Side-chain swaps in a nanobody against HigA

The target was the killer suppression protein HigA from Microcystis, or possibly one domain of it.

Target sequence: MDIVFKEKKFENECNSQRSLKKQYGEKMAKKIRQRLDDLKAVIVLEEMRSLPGRCHELLYNRAGQLSLDLVHPLRLIFEPANIPIPQKADGGIDWKKVTAVVIIGIDDTHD

Starting nanobody, numbered sequentially along the chain: QVQLVESGGGSVQAGGSLRLSCAASGSTLDNYFVAWFRQAPGKGREGVAVILTEPYYADAVKGRFTISQDNAKNTLYLQMNSLKPEDTAMYYCAAVTEIYSRRIEYFLAEADYWGQGTQVTVSS

Nothing was measured in a laboratory: every structure and outcome here was predicted by a computer model.

With the swap E105D in CDR3, the binder was predicted to hold the target about as strongly as before. Its glutamate had rested against target I83, whereas the shorter aspartate kept the charge but found no steady partner. That contact apparently counted for little, and the starting design remained the template, the best design so far and the basis for further swaps.

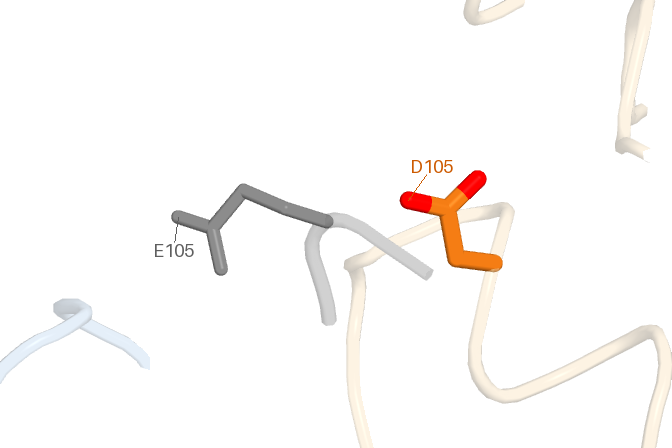
Binder swap E105D, with the old side chain gray and the new one orange; target residues, blue in these close-ups, are too distant to be drawn here. Each close-up shows one of several predicted models, with close polar atoms joined by dashes; a bond that most other predictions lack is treated as absent in the text.

The model indicated that R102P, also in CDR3, weakened the interface. The arginine had only grazed target I83, and the proline settled against target V4. Contacts shifted elsewhere too: binder L52 left target V4, and binder T53 lost its hydrogen bond to the backbone of target I3, while new contacts formed with target K6, E11 and N12. Proline restricts the backbone and may have nudged the binder into a less favorable seat. The swap was dropped.

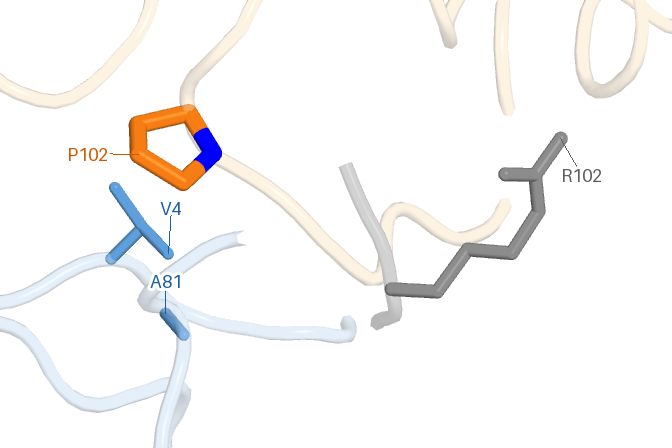
Binder swap R102P beside target V4 and A81.

Given I104M, the model expected greatly diminished binding. This CDR3 isoleucine had packed against V4, on a strand of the target, and with methionine the binder could no longer be placed with confidence. Both side chains are hydrophobic, so the likely difference was shape, a compact, branched group suiting this spot better than a long, flexible one. The template kept I104.

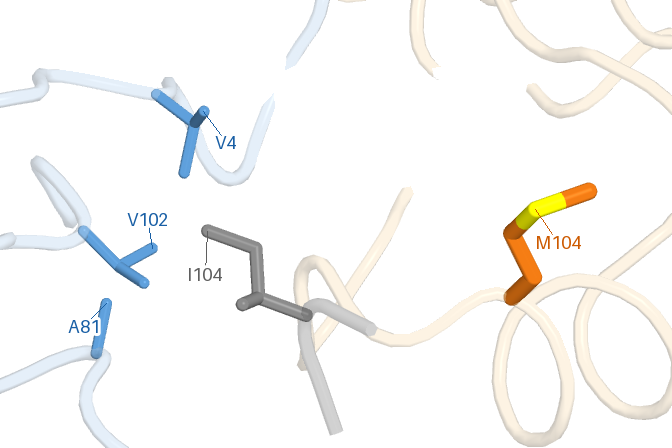
Binder swap I104M, laid onto the earlier pose, near target V4, A81 and V102.

The F33Y/I99V/Y100R candidate was predicted to bind far less avidly than the template. In CDR1, binder F33 had lain against target K6, E7 and K8. In CDR3, I99 had packed on target K6 and shared a backbone hydrogen bond with it, while Y100 had no stable contact. The candidate had no reliable binding geometry, so the loss could not be traced to one swap, and it was set aside.

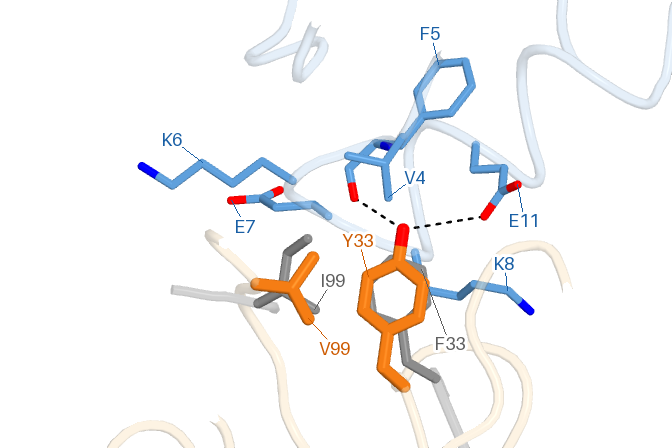
Binder swaps F33Y and I99V among target V4, F5, K6, E7, K8 and E11.

When edited by F33Y/S101Y, the binder was expected to hold the target much less strongly. Again no dependable pose emerged. Binder S101 in CDR3 had made no lasting contact, so a tyrosine there added bulk without displacing a known interaction. Suspicion fell on the hydroxyl added at binder position 33, common to this candidate and the previous one, though neither isolated it. The template stood.

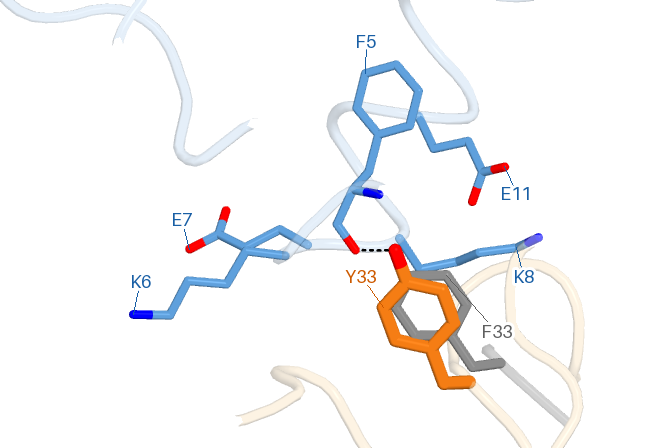
Binder swap F33Y beside target F5, K6, E7, K8 and E11.

According to the model, E105I/L108E in CDR3 severely weakened the interface. Binder E105 had touched target I83, a seemingly reasonable neighbor for isoleucine, and binder L108 had no steady hold on the target. The candidate's position was left uncertain, and the old contacts did not explain why. A charge in place of leucine may have unsettled the loop itself. Neither swap was kept.

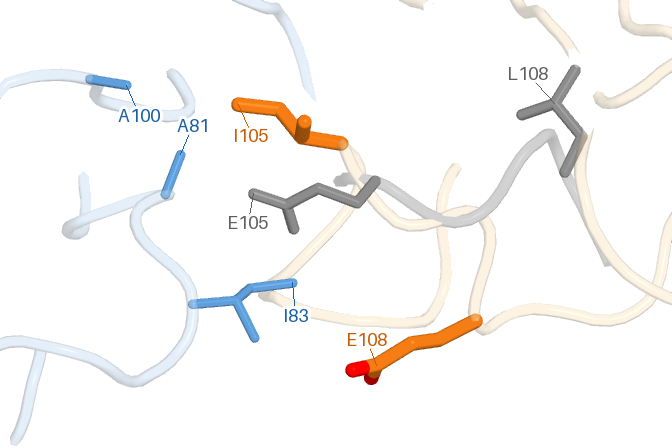
Binder swaps E105I and L108E, shown with target A81, I83 and A100.

With Y56R/Y100R, predicted binding improved. In CDR2, binder Y56 had merely brushed target V4, but the arginine reached target D2 and formed a salt bridge. Binder position 100 had no steady contact before or after, and binder I99 stopped packing on target K6. The new charge pair was the most plausible source of the gain, although the two swaps were not separated. This candidate became the template.

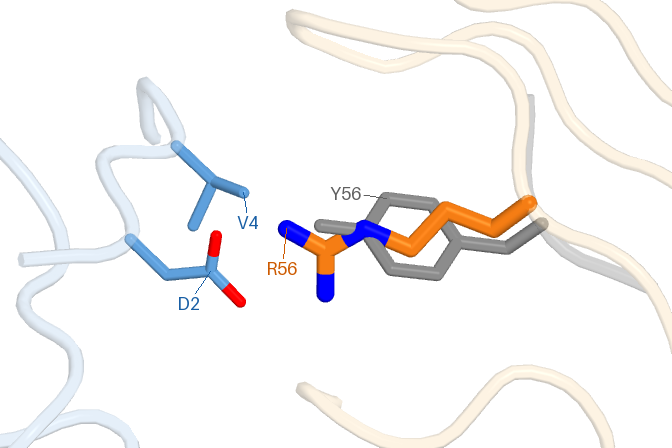
Binder swap Y56R beside target D2 and V4.

The single swap F33Y gave a candidate expected to bind far less avidly than this new template. Binder F33 had packed along target F5, K6, E7 and K8. Tyrosine lost the K6 contact but added hydrogen bonds to target E11 and the backbone of target F5. Such bonds need not be a net gain, since a buried hydroxyl must give up its water and may push the ring out of its best position. Phenylalanine stayed.

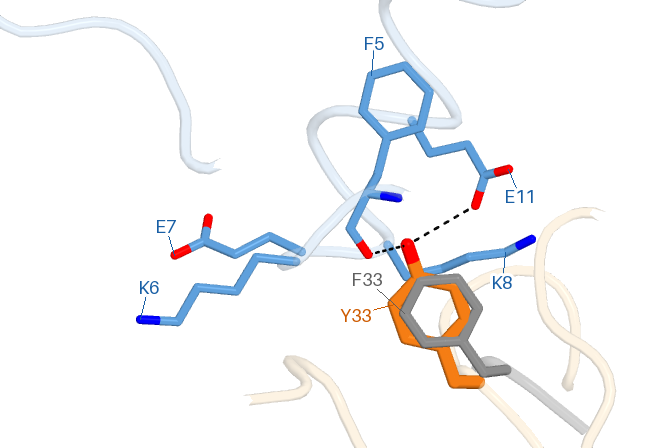
Binder swap F33Y against target F5, K6, E7, K8 and E11.

Carrying E54L/E98K, the binder was predicted to attach less strongly. Position 54 in its CDR2 exchanged a marginal contact with target K40 for an equally faint one with target D2. In CDR3, E98 had formed a salt bridge with target K6 while lying near the like-charged target E7. Lysine reversed the arrangement, pairing with E7 and facing the positive charge of K6. The original pairing may have been the better one, but the leucine could also have contributed. Both swaps were discarded.

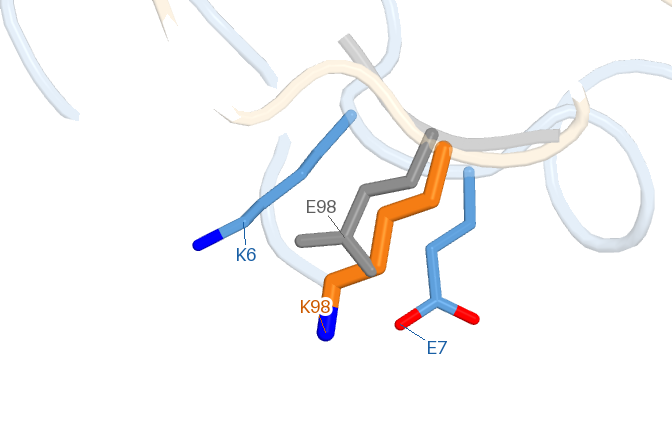
Binder swap E98K beside target K6 and E7.

In the model, T53V/R56G sharply weakened the interface. Binder T53 in CDR2 had hydrogen-bonded to target E11 and the backbone of target I3, and valine, though similar in shape, has no hydroxyl for that purpose. Glycine removed the side chain that paired binder R56 with target D2. The model found no convincing placement, probably because two polar anchors had gone at once, and the template was unchanged.

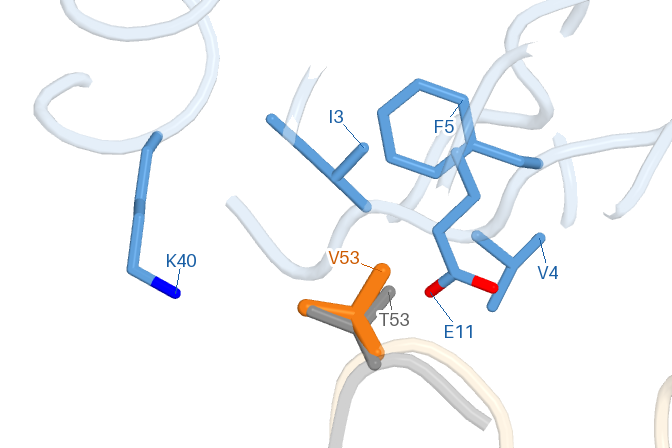
Binder swap T53V among target I3, V4, F5, E11 and K40.

For T97V/I99V/R102L, all in CDR3, the expectation was much diminished binding. Binder position 97 lost its backbone hydrogen bond with target K8, whereas V99 kept the one with target K6. In this template, binder R102 had made a salt bridge with target E79, a hydrogen bond to the backbone of target P80, and packing contacts that included target A81 and V102. Leucine offered only packing, on target V4 and A81. The lost polar bonds at either position could account for the result, and the candidate went no further.

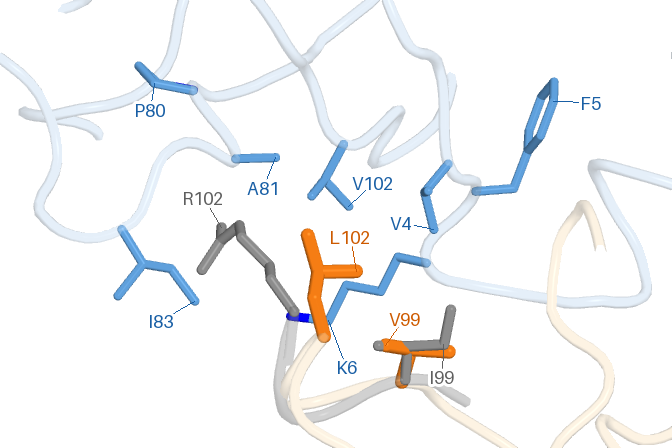
Binder swaps R102L and I99V with target V4, F5, K6, P80, A81, I83 and V102.

The F33I/I99V/R102N candidate was likewise predicted to bind far less avidly than the template. Isoleucine replaced the binder's flat ring along target F5 to K8, and asparagine lacked both the reach and the charge that had tied binder R102 to target E79. Valine was the mildest change, since binder position 99 bonded through its backbone. With no trustworthy pose, the blame could not be divided, and none of the swaps was retained.

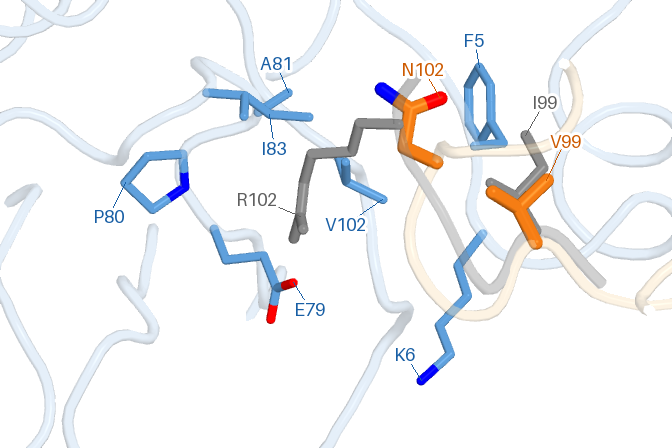
Binder swaps R102N and I99V, laid onto the earlier pose, near target F5, K6, E79, P80, A81, I83 and V102.

Once edited by D30S in CDR1, the binder was expected to hold the target more strongly. Aspartate and serine made the same backbone hydrogen bond to N12, on a helix of the target, so the contacts did not explain the gain. Removing a negative charge near acidic target residues such as E11 may have helped. The swap joined R56 and R100 in the template.

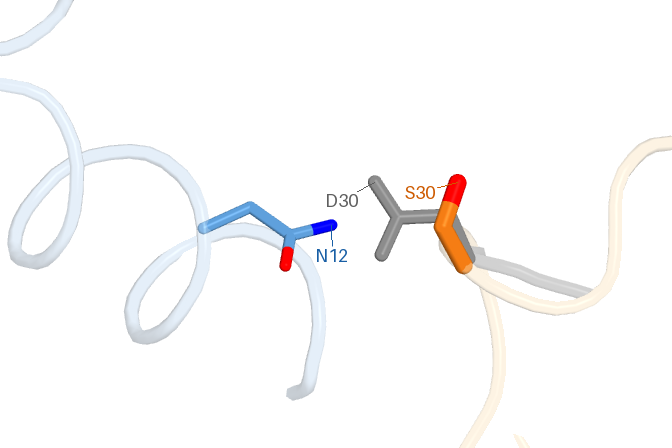
Binder swap D30S beside target N12.

The model reported that E98D/R102S greatly weakened the interface. Binder D98 reproduced the glutamate's contacts, including the salt bridge with target K6, and binder I99 regained its packing on that lysine. Binder S102, however, touched only target V4, giving up the arginine's salt bridge with target E79 and its packing on target A81, I83 and V102. That made the serine the likelier cause, and the pair was not carried forward.

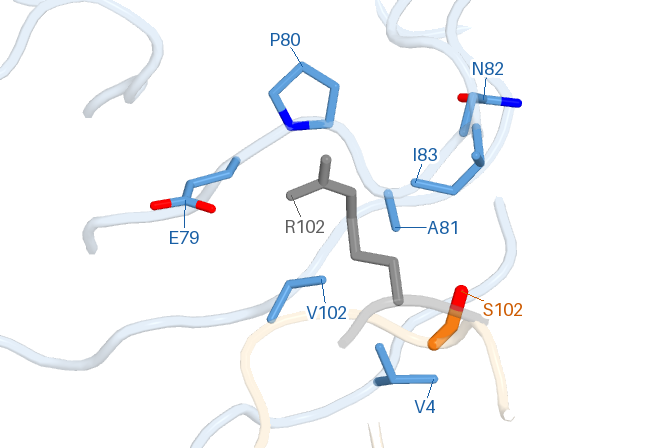
Binder swap R102S with target V4, E79, P80, A81, N82, I83 and V102.

Given F33Y/V34M/Y106R, the model anticipated reduced binding. Neither binder position 34 in CDR1 nor 106 in CDR3 engaged the target steadily, before or after. Binder Y33 again hydrogen-bonded to target E11 and the F5 backbone, but no longer packed on target F5 or K6. This echoed the earlier tyrosine result, although indirect effects of the other swaps could not be excluded. The template was retained.

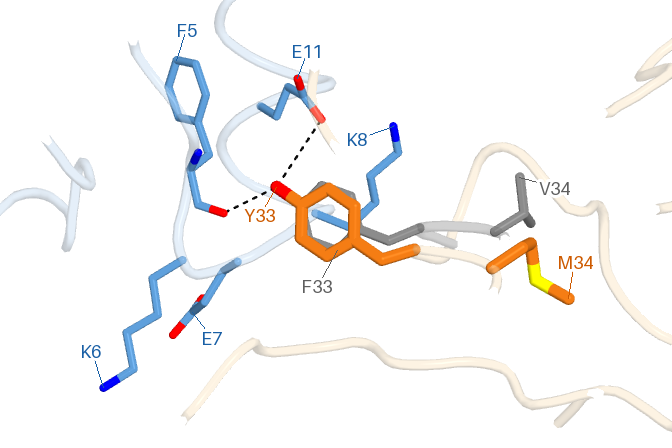
Binder swap F33Y with V34M, shown near target F5, K6, E7, K8 and E11.

The Y32R/I99W/R102F candidate was expected to bind much less avidly than the template. Binder Y32 in CDR1 had scarcely reached target K8, and arginine there would bring like charges together. Tryptophan added considerable bulk where the binder's backbone met target K6, and phenylalanine could not replace the salt bridge from binder R102 to target E79. Any of these might explain why no credible pose was found, and all were dropped.

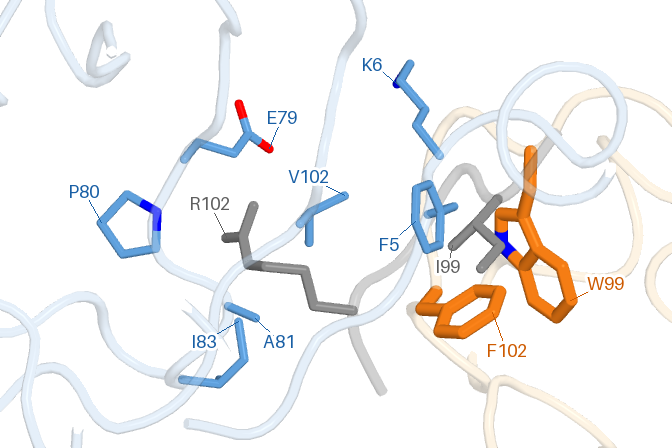
Binder swaps R102F and I99W, laid onto the earlier pose, near target F5, K6, E79, P80, A81, I83 and V102.

With F33Y alone, now on the template containing S30, the binder was predicted to hold the target less strongly. The tyrosine made the same hydrogen bonds as before and packed on target E7, K8 and E11, but not on target F5 or K6. The penalty was smaller than on the previous template, yet both isolated tests suggested that this site preferred a plain, nonpolar ring. F33 was kept.

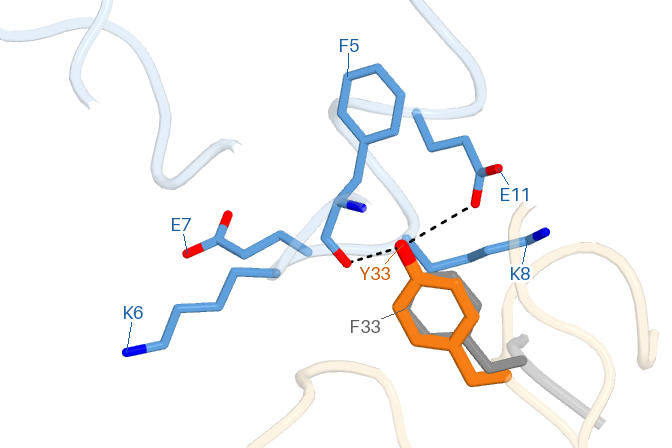
Binder swap F33Y alongside target F5, K6, E7, K8 and E11.

By the model's account, E54K/I99V/E105D strengthened the interface. Binder E54 had only skimmed target K40, whereas the lysine joined binder R56 in pairing with target D2. Binder V99 preserved the backbone bond with target K6, D105 gained contact with target I83, and I104 packed on target V4 again, although binder R102 lost its packing on target A81, I83 and V102. Since E105D had earlier been about neutral and valine changed no contact at its own position, the charge reversal was the likeliest contributor, without being isolated. All three swaps entered the template.

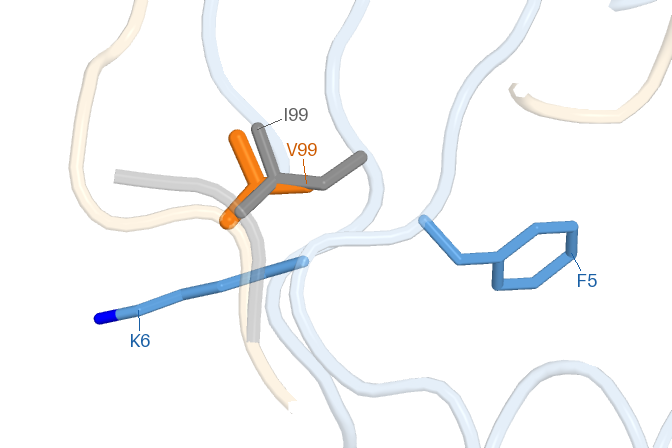
Binder swap I99V beside target F5 and K6.

Under F33Y/S101Y/R102P, the model expected diminished binding. Binder Y101 and Y106 picked up packing on target I83, and Y101 also on target A81. Against that, binder Y33 again traded packing on target F5 and K6 for hydrogen bonds, and P102 gave up the salt bridge with target E79. Binder K54 also parted from target D2, and I104 from target V4. The new aromatic contacts seemingly could not offset these losses, and the template stood.

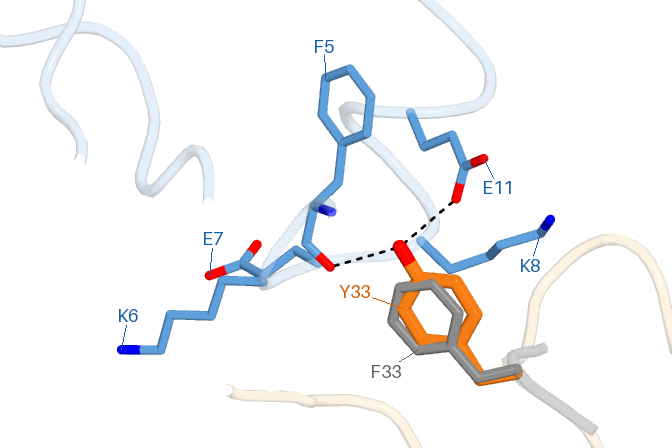
Binder swap F33Y next to target F5, K6, E7, K8 and E11.

The best design overall thus carried D30S/E54K/Y56R/I99V/Y100R/E105D. It was predicted to bind far better than the starting nanobody, with moderate confidence in the modelled interface.

Final sequence: QVQLVESGGGSVQAGGSLRLSCAASGSTLSNYFVAWFRQAPGKGREGVAVILTKPRYADAVKGRFTISQDNAKNTLYLQMNSLKPEDTAMYYCAAVTEVRSRRIDYFLAEADYWGQGTQVTVSS

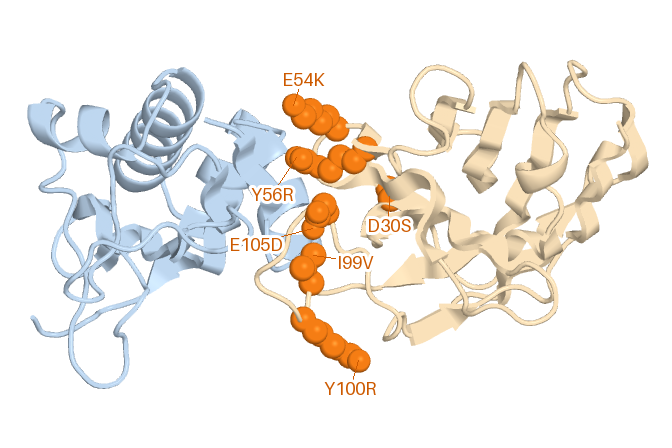
The final complex, with the target pale blue, the binder pale orange and the side chains that differ from the start as orange spheres.

The predictions favored a binder that gripped the target's N-terminal stretch, from D2 to N12. Positive side chains at binder positions 54 and 56 paired with target D2, and the hydroxyl of binder T53 linked target I3 and E11. Phenylalanine at binder position 33 covered target F5 to K8, and an acidic residue at 98 faced target K6. Binder positions 30, 97 and 99 bonded through their backbones to target N12, K8 and K6, and small side chains suited them: serine, threonine and valine, respectively. Further along CDR3, the predictions favored arginine at 102 opposite target E79 and a branched isoleucine at 104 against target V4 and A81, with binder R103 and D105 resting on target I83.

The clearest things to avoid in the binder, each predicted to be harmful on its own, were tyrosine at 33, proline at 102 and methionine at 104. Every other replacement of binder R102 also fared poorly, as did removing the hydroxyl at 53 or 97 and reversing the charge at 98, though only in company with other swaps. Overall, the model favored complementary charges and closely fitting nonpolar side chains over added bulk or extra hydrogen bonds won at the cost of packing.